A phenylalanine juts from the first helix of our target, an Xre family transcriptional regulator from Oryzihumus. Near it lies a patch of leucines and valines, bordered by acidic side chains.

The target sequence: MASDFARVLGARLRSVRTQQGLSLQAVQDRSEGRFKAVVVGSWERGDRAVTVERLAELARFYGVALAALLPDGGGVPGAAPDTAYGLDLRALARLQGEPTQALERYAATLRSQRGEDSPELPLTEEDLRALASIHQVDTARMLQMLRGWGVLVDTPASRVSS

The starting design, a 65-residue minibinder with two helices joined by a loop: SESDEERIRRLKRRLSRLAAQIVEFVERYGDDDDDDEEVQEKFLQLLRAYHETSVELRRVRRRLQ

Here is the predicted structure of the unmutated complex.
């Protein structure tokens, strides 16, 4: 129960870090060891919940309003909202053939732009619309195609406690 | 009987209030010792309420899609 929520908050922390193009090691280096890469990684995975003091320190370190570290960006202008879906990049890499080539190119571009090396690549609504346009379908059909290829995953932010 | 548009406005107001409460909470307790379990528990309660409200807002907005 606490771990579900810790995972949601952790996914948000990871999103903010990766949007700034920072690796976990870069966070450790630039904070001069104030934040250890292993510890930040454990918060991002939800292995433990970040404390109130450490969240405040992270907001100052990332240079963002504290509310931007809240789920879905806290309503902060310019903060990226959380996403419901992501691409399983390991599964995508195992696919072969023409139907997935456009998806592979699109995913590679996003990874490069975001500095992302996670096996899961979050998809915004704009990404889904772009992919749907590329494949000449609507977004509902695009999700069905992604699911049929076995590359669609739900993100932690799309889950509710129950 | 609340319309989806009215529900969205209500949920947005609730999110704004919860965000303000969380920010104020962190400003008040963010420089304190992390050992206070009561402070940490209250903090997690506020964050959970925010998250649950955010999920409900997304659910309602999808119906108007």
């Amino acid at each position: 129960m606490a771990s579900d929520f810790a995972r949601v908050l952790g996914a948000r922390l990871r999103s903010v870090r990766t949007q700034q193009g920072l690796s976990l090691q870069a966070v450790q280096d630039r904070s001069e060891g104030r934040f250890k890469a292993v510890v930040v990684g454990s918060w991002e995975r939800g292995d433990r919940a970040v404390t109130v003091e450490r969240l405040a320190e992270l907001a100052r370190f990332y240079g963002v309003a504290l509310a931007a570290l809240l789920p879905d960006g806290g309503g902060v202008p310019g903060a990226a909202p959380d996403t419901a879906y992501g691409l399983d990049l390991r599964a995508l890499a195992r696919l072969q053939g023409e139907p997935t080539q456009a998806l592979e190119r699109y995913a590679a571009t996003l990874r490069s732009q975001r500095g992302e090396d996670s096996p899961e690549l979050p998809l915004t609504e704009e990404d889904l619309r772009a992919l749907a346009s590329i494949h000449q379908v609507d977004t509902a059909r695009m999700l069905q195609m992604l699911r049929g290829w076995g590359v669609l995953v739900d993100t932690p932010a799309s889950r509710v406690s129950s | 009987s609340e319309s989806d548009e009215e529900r969205i406005r209500r949920l947005k107001r609730r999110l704004s209030r919860l965000a303000a409460q969380i920010v104020e909470f962190v400003e008040r307790y963010g420089d304190d010792d992390d050992d206070d379990e009561e402070v940490q528990e209250k903090f997690l309660q506020l964050l959970r309420a925010y998250h649950e409200t955010s999920v409900e807002l997304r659910r309602v907005r999808r119906r108007l899609q």

The structures here are computed, so every effect on binding is a prediction rather than a measurement.

At the start, the binder's first helix lays Ile22, Val23, Phe25 and Val26 across target Leu70, Leu66, Val52 and Ala56. Its second helix sets Phe43, Leu47 and Tyr50 against the same hydrophobic surface, with Gln40 and Arg58 making polar contacts at either end.

What happens with Gly30→Phe/Asp32→Lys/Asp34→Lys/Leu44→Tyr, three mutations in the loop and one in the second helix?

Result: The variant is predicted to diminish binding. Binder Gly30 and Asp32 originally graze the region around target Glu53, and Leu44 grazes target Phe5. The variant has no reliable pose, so crowding by the new rings is only a guess.

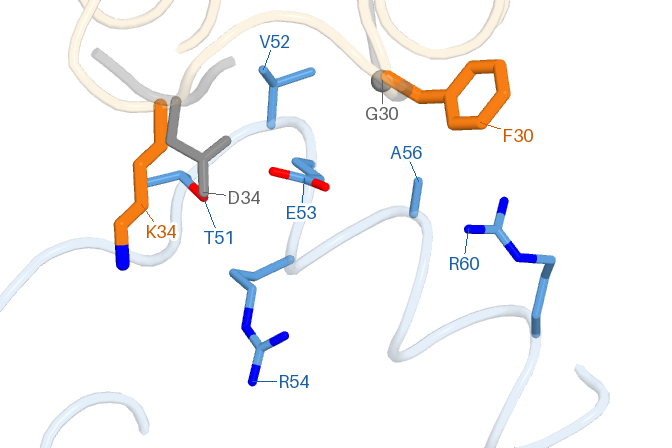
Gly30→Phe and Asp34→Lys overlaid on the earlier pose near target Val52, Glu53 and Ala56, with old side chains gray, new ones orange and target residues blue. Dashes in these pictures mark polar contacts in a single prediction; the description keeps to bonds found in a majority of the models.

How does the loop respond to Gly30→Ser/Asp34→Leu?

Result: This pair is inferior by the score. Binder Gly30 makes only glancing contact and Asp34 none that lasts, and the variant cannot be placed with confidence. The contacts do not explain the loss.

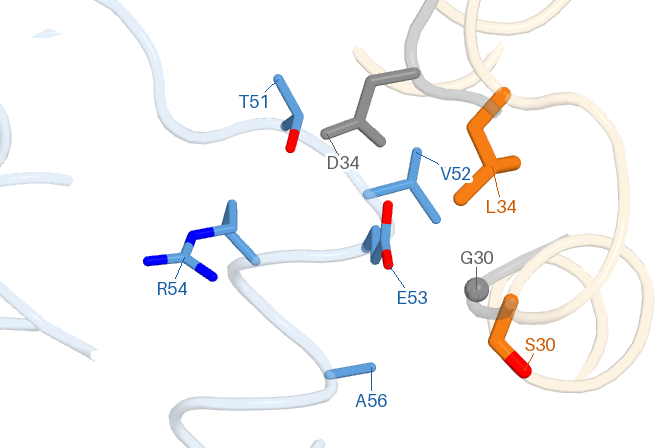
Gly30→Ser and Asp34→Leu beside target Thr51, Val52 and Glu53.

What does Arg58→Phe do, late in the second helix?

Result: It is expected to reduce affinity. The arginine forms a salt bridge with target Asp72 and a hydrogen bond to the backbone of target Ala157. Phenylalanine can supply neither, which probably explains why the pose becomes uncertain.

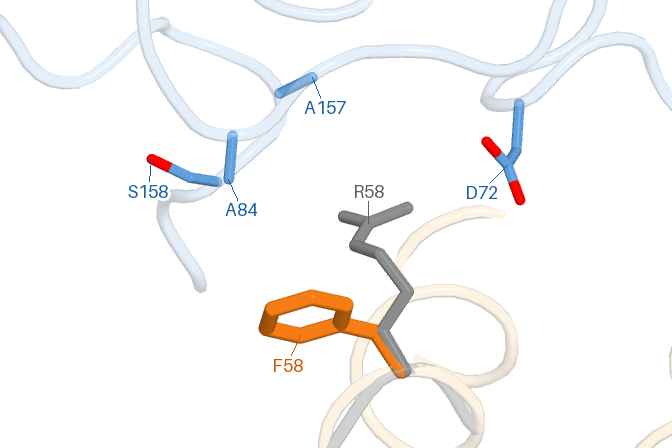
Arg58→Phe superimposed on the earlier pose, with target Asp72, Ala157 and Ser158.

What follows from Val23→Ile/Phe43→His/Leu47→Val/Tyr50→Arg, spanning both helices?

Result: The set is predicted to diminish binding sharply. In order, the original residues rest on target Leu66, on Val52 and Leu55, on Phe5, and on Leu70, Pro71 and Gly74. No dependable pose remains. Polar groups likely suit this oily surface poorly, though no single mutation can be blamed.

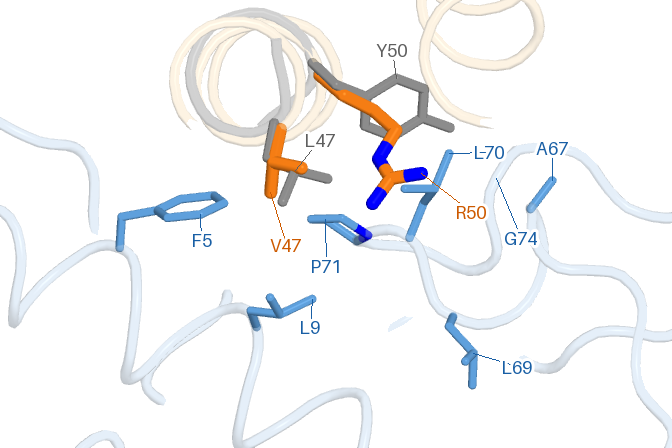
Tyr50→Arg and Leu47→Val laid over the earlier pose, near target Phe5, Leu9, Leu70 and Pro71.

And what of Ala19→Val/Gly30→Asn/Leu47→Ile/Tyr50→His?

Result: By the score it is inferior, and the starting design remains the running best. Its placement is unresolved. Histidine may fall short of the hydrogen bond that binder Tyr50 makes to the backbone of target Gly74, and isoleucine may fit target Phe5 differently, but the four effects cannot be separated.

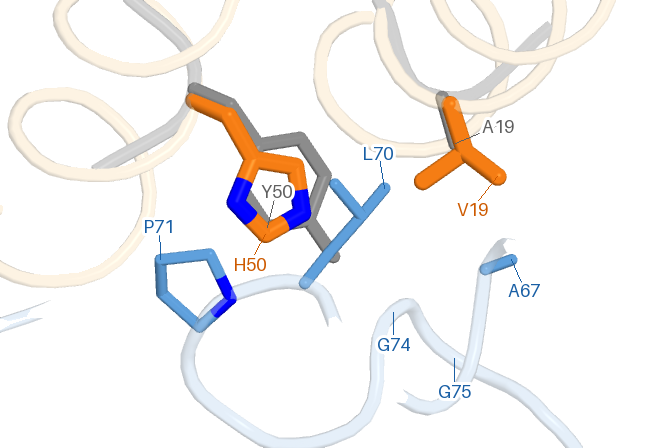
Tyr50→His and Ala19→Val on the earlier pose, beside target Leu70, Pro71 and Gly74.

What does Ser54→Arg change on the second helix?

Result: It is predicted to boost binding and joins the running best. Serine only brushes target Asp72. The longer, positive arginine forms a salt bridge with it, lies against target Pro71 and hydrogen-bonds to the backbone of target Ala157. These gains apparently outweigh nearby losses, including binder His51's hydrogen bond to target Arg159.

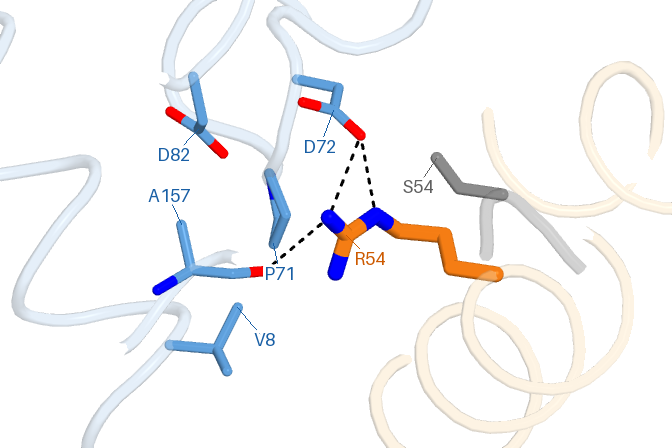
Ser54→Arg among target Pro71, Asp72, Asp82 and Ala157.

Where does Val26→Pro/Gln40→Lys lead, with one mutation in each helix?

Result: The pair is expected to reduce affinity greatly. Binder Val26 nestles among target Val52, Ala56 and Leu66, while Gln40 hydrogen-bonds to the backbone of that valine. The variant finds no convincing pose. Proline may distort the helix, and lysine may be a poor substitute for the amide.

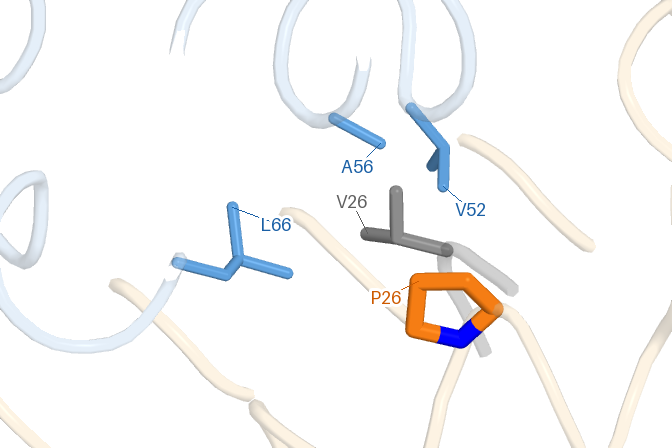
Val26→Pro facing target Val52, Ala56 and Leu66.

Does Leu44→Ile, in the second helix, make a difference?

Result: Predicted binding is about the same, and the running best keeps leucine. Neither isomer holds a steady contact with the target, so the shifted branch seems to matter little.

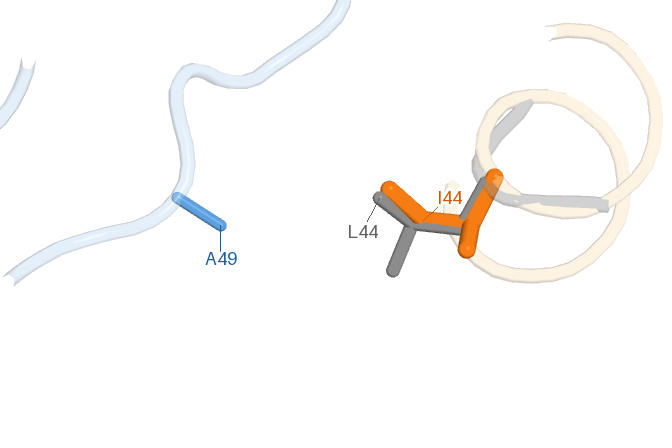
Leu44→Ile near target Ala49.

How does Tyr29→Pro/Phe43→Met/Arg48→Ala/His51→Met fare?

Result: It is far inferior by the score. In the running best, Phe43 meets target Thr51, Val52 and Leu55, Arg48 meets target Met1, and His51 meets target Phe5 and Val8. The variant's own contacts cannot be trusted. Lost packing and a proline near the end of the first helix are both plausible causes.

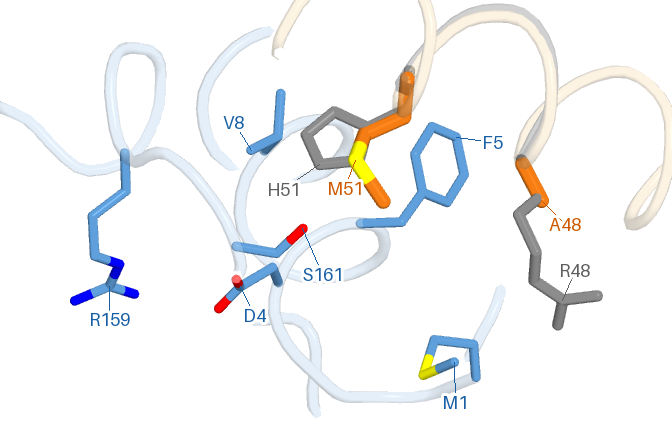
His51→Met and Arg48→Ala overlaid on the earlier pose, with target Met1, Phe5 and Val8.

What would you expect from Phe25→Tyr/Arg54→Pro?

Result: This variant is predicted to diminish binding by a wide margin, and its pose is unreliable. Proline cannot keep binder Arg54's salt bridge to target Asp72 and probably disturbs the second helix. The added hydroxyl at binder position 25, which touches target Val52, may also contribute.

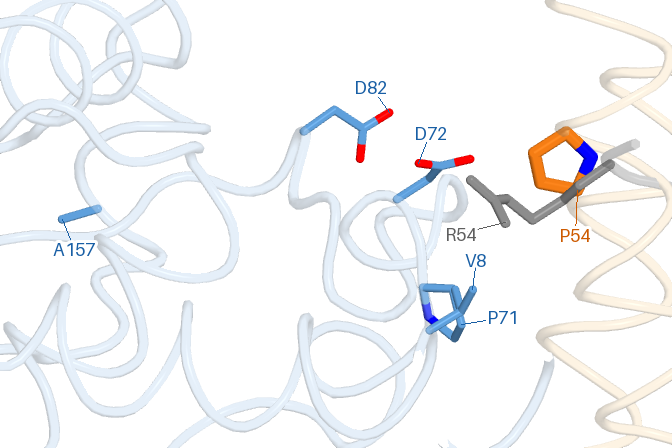
Arg54→Pro beside target Pro71, Asp72 and Ala157.

What about Leu15→Arg, on the first helix?

Result: Expected to enhance affinity, it is carried forward. Leucine has no lasting partner on the target, whereas arginine reaches target Asp72 to form a salt bridge. Binder Ala19 also settles against target Gly74. This acidic edge seems able to engage positive side chains from both helices.

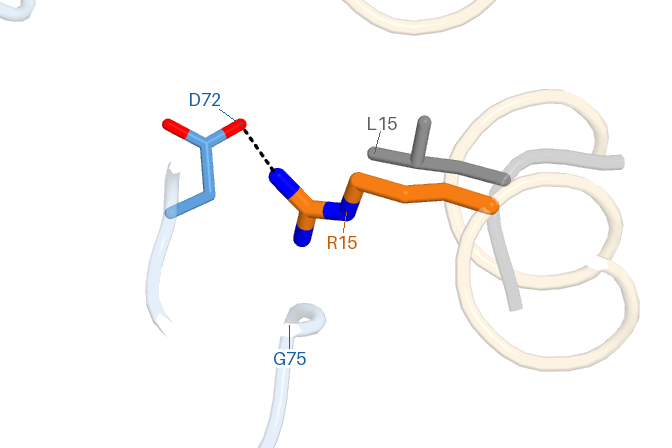
Leu15→Arg with target Asp72 and Gly75.

What comes of Phe25→His/Gly30→Ala, where the first helix runs into the loop?

Result: The pair is superior by the score and enters the running best. His25 touches target Val52 more lightly than phenylalanine does, and Ala30 merely skims target Glu53, Ala56 and Arg60. Binder Val39 now meets target Val52 and Gln40 gains a hydrogen bond to the backbone of target Val50. Meanwhile, binder Asp34 loses its hydrogen bonds to the target and Asp33 nears the like-charged target Glu53. A local resettling may be responsible, but the contacts give no clear reason.

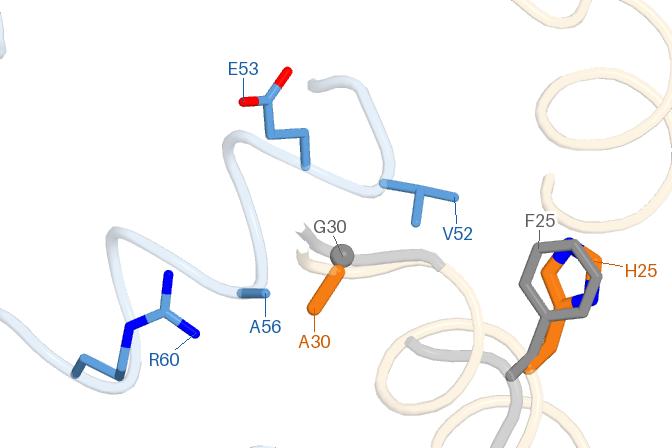
Phe25→His and Gly30→Ala near target Val52, Glu53, Ala56 and Arg60.

What if Asp36→Asn removes a charge from the loop?

Result: Expected affinity is essentially unchanged, and the mutation is not kept. Neither the acid nor the amide engages the target steadily.

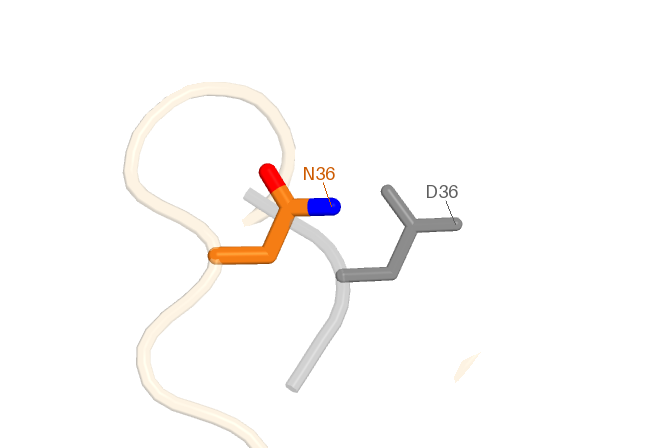
Asp36→Asn, with no target residue close enough to draw.

How do the helices take Glu27→Asp/Val39→Arg/Gln40→Ala/Arg48→Glu?

Result: Together these are expected to reduce affinity markedly. Binder Arg39 gains a salt bridge with target Glu53, but the valine's packing on target Val52 is gone. Ala40 loses the hydrogen bonds to the backbone of target Val50 and Val52, Glu48 leaves target Phe5, and Asp27 gives up a faint contact with target Leu66. The new bridge apparently cannot repay these losses.

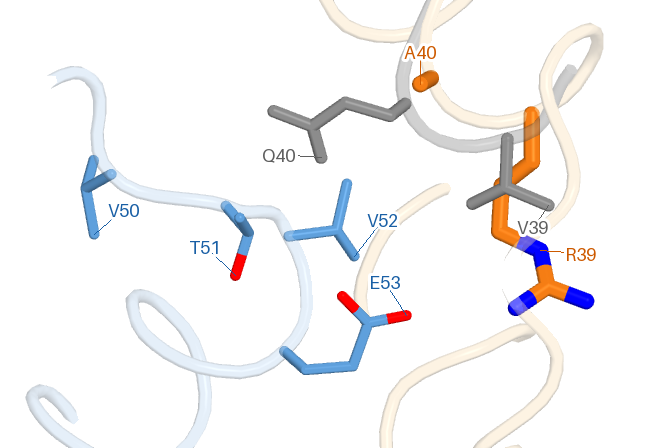
Gln40→Ala and Val39→Arg along target Val50, Thr51, Val52 and Glu53.

What is the effect of Asp32→Val in the loop?

Result: It is about level by the score, so the running best stands. Either side chain only grazes target Glu53. Binder Asp34 regains a hydrogen bond to target Thr51 but also approaches the negative Glu53, and the two effects may cancel.

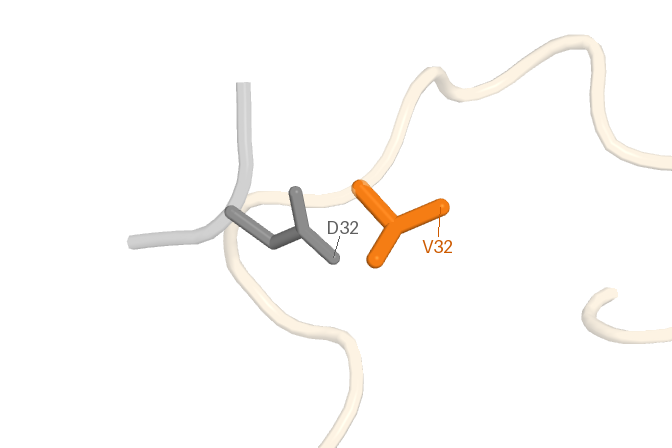
Asp32→Val, with no target residue within drawing range.

What happens with Arg7→Lys/Lys42→Arg/Leu44→Glu/Leu47→Phe?

Result: The combination is predicted to boost binding, and all four are kept. Binder Leu47 touches target Phe5 and Leu9, while the broader Phe47 also reaches target Val8, Leu70 and Pro71. Binder Glu44 and Phe43 now lean on target Phe5 as His51 leaves it, and Lys7 and Arg42 make no steady contact. Fuller hydrophobic packing is a likely explanation, though no variant tests Phe47 alone.

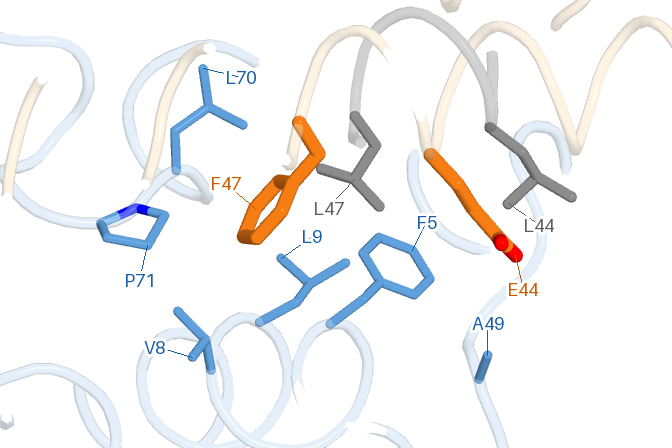
Leu47→Phe and Leu44→Glu among target Phe5, Val8, Leu9, Leu70 and Pro71.

That variant is the overall best, far superior to the start by the score and with a confidently predicted interface. It carries Arg7→Lys/Leu15→Arg/Phe25→His/Gly30→Ala/Lys42→Arg/Leu44→Glu/Leu47→Phe/Ser54→Arg.

Its sequence: SESDEEKIRRLKRRRSRLAAQIVEHVERYADDDDDDEEVQERFEQLFRAYHETRVELRRVRRRLQ

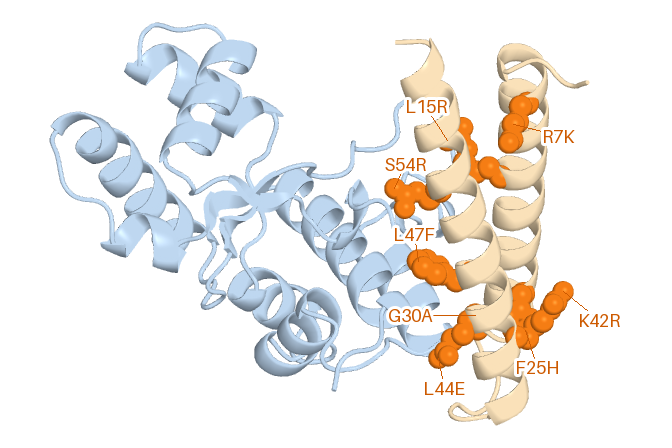
The whole final complex, with the target pale blue, the binder pale orange and side chains that differ from the start as orange spheres.

So what does this target want from a binder? The predictions favor a hydrophobic center, with aliphatic side chains at binder positions 22, 23 and 26 and aromatic rings at 43, 47 and 50, covering target Phe5, Leu9, Val52, Leu66, Leu70 and Pro71. At one edge they favor glutamine at binder position 40, bonded to the target backbone. At the other they favor arginines at 15 and 54 for target Asp72, with Arg54 also reaching target Asp82, and at 58, which ends up bonded to the backbone of target Ser158.

The predictions disfavor replacing binder Arg58 with phenylalanine. Judging from combined mutations, they also disfavor prolines in the helices, polar replacements for the central aromatics, and trading established packing and hydrogen bonds for a single salt bridge.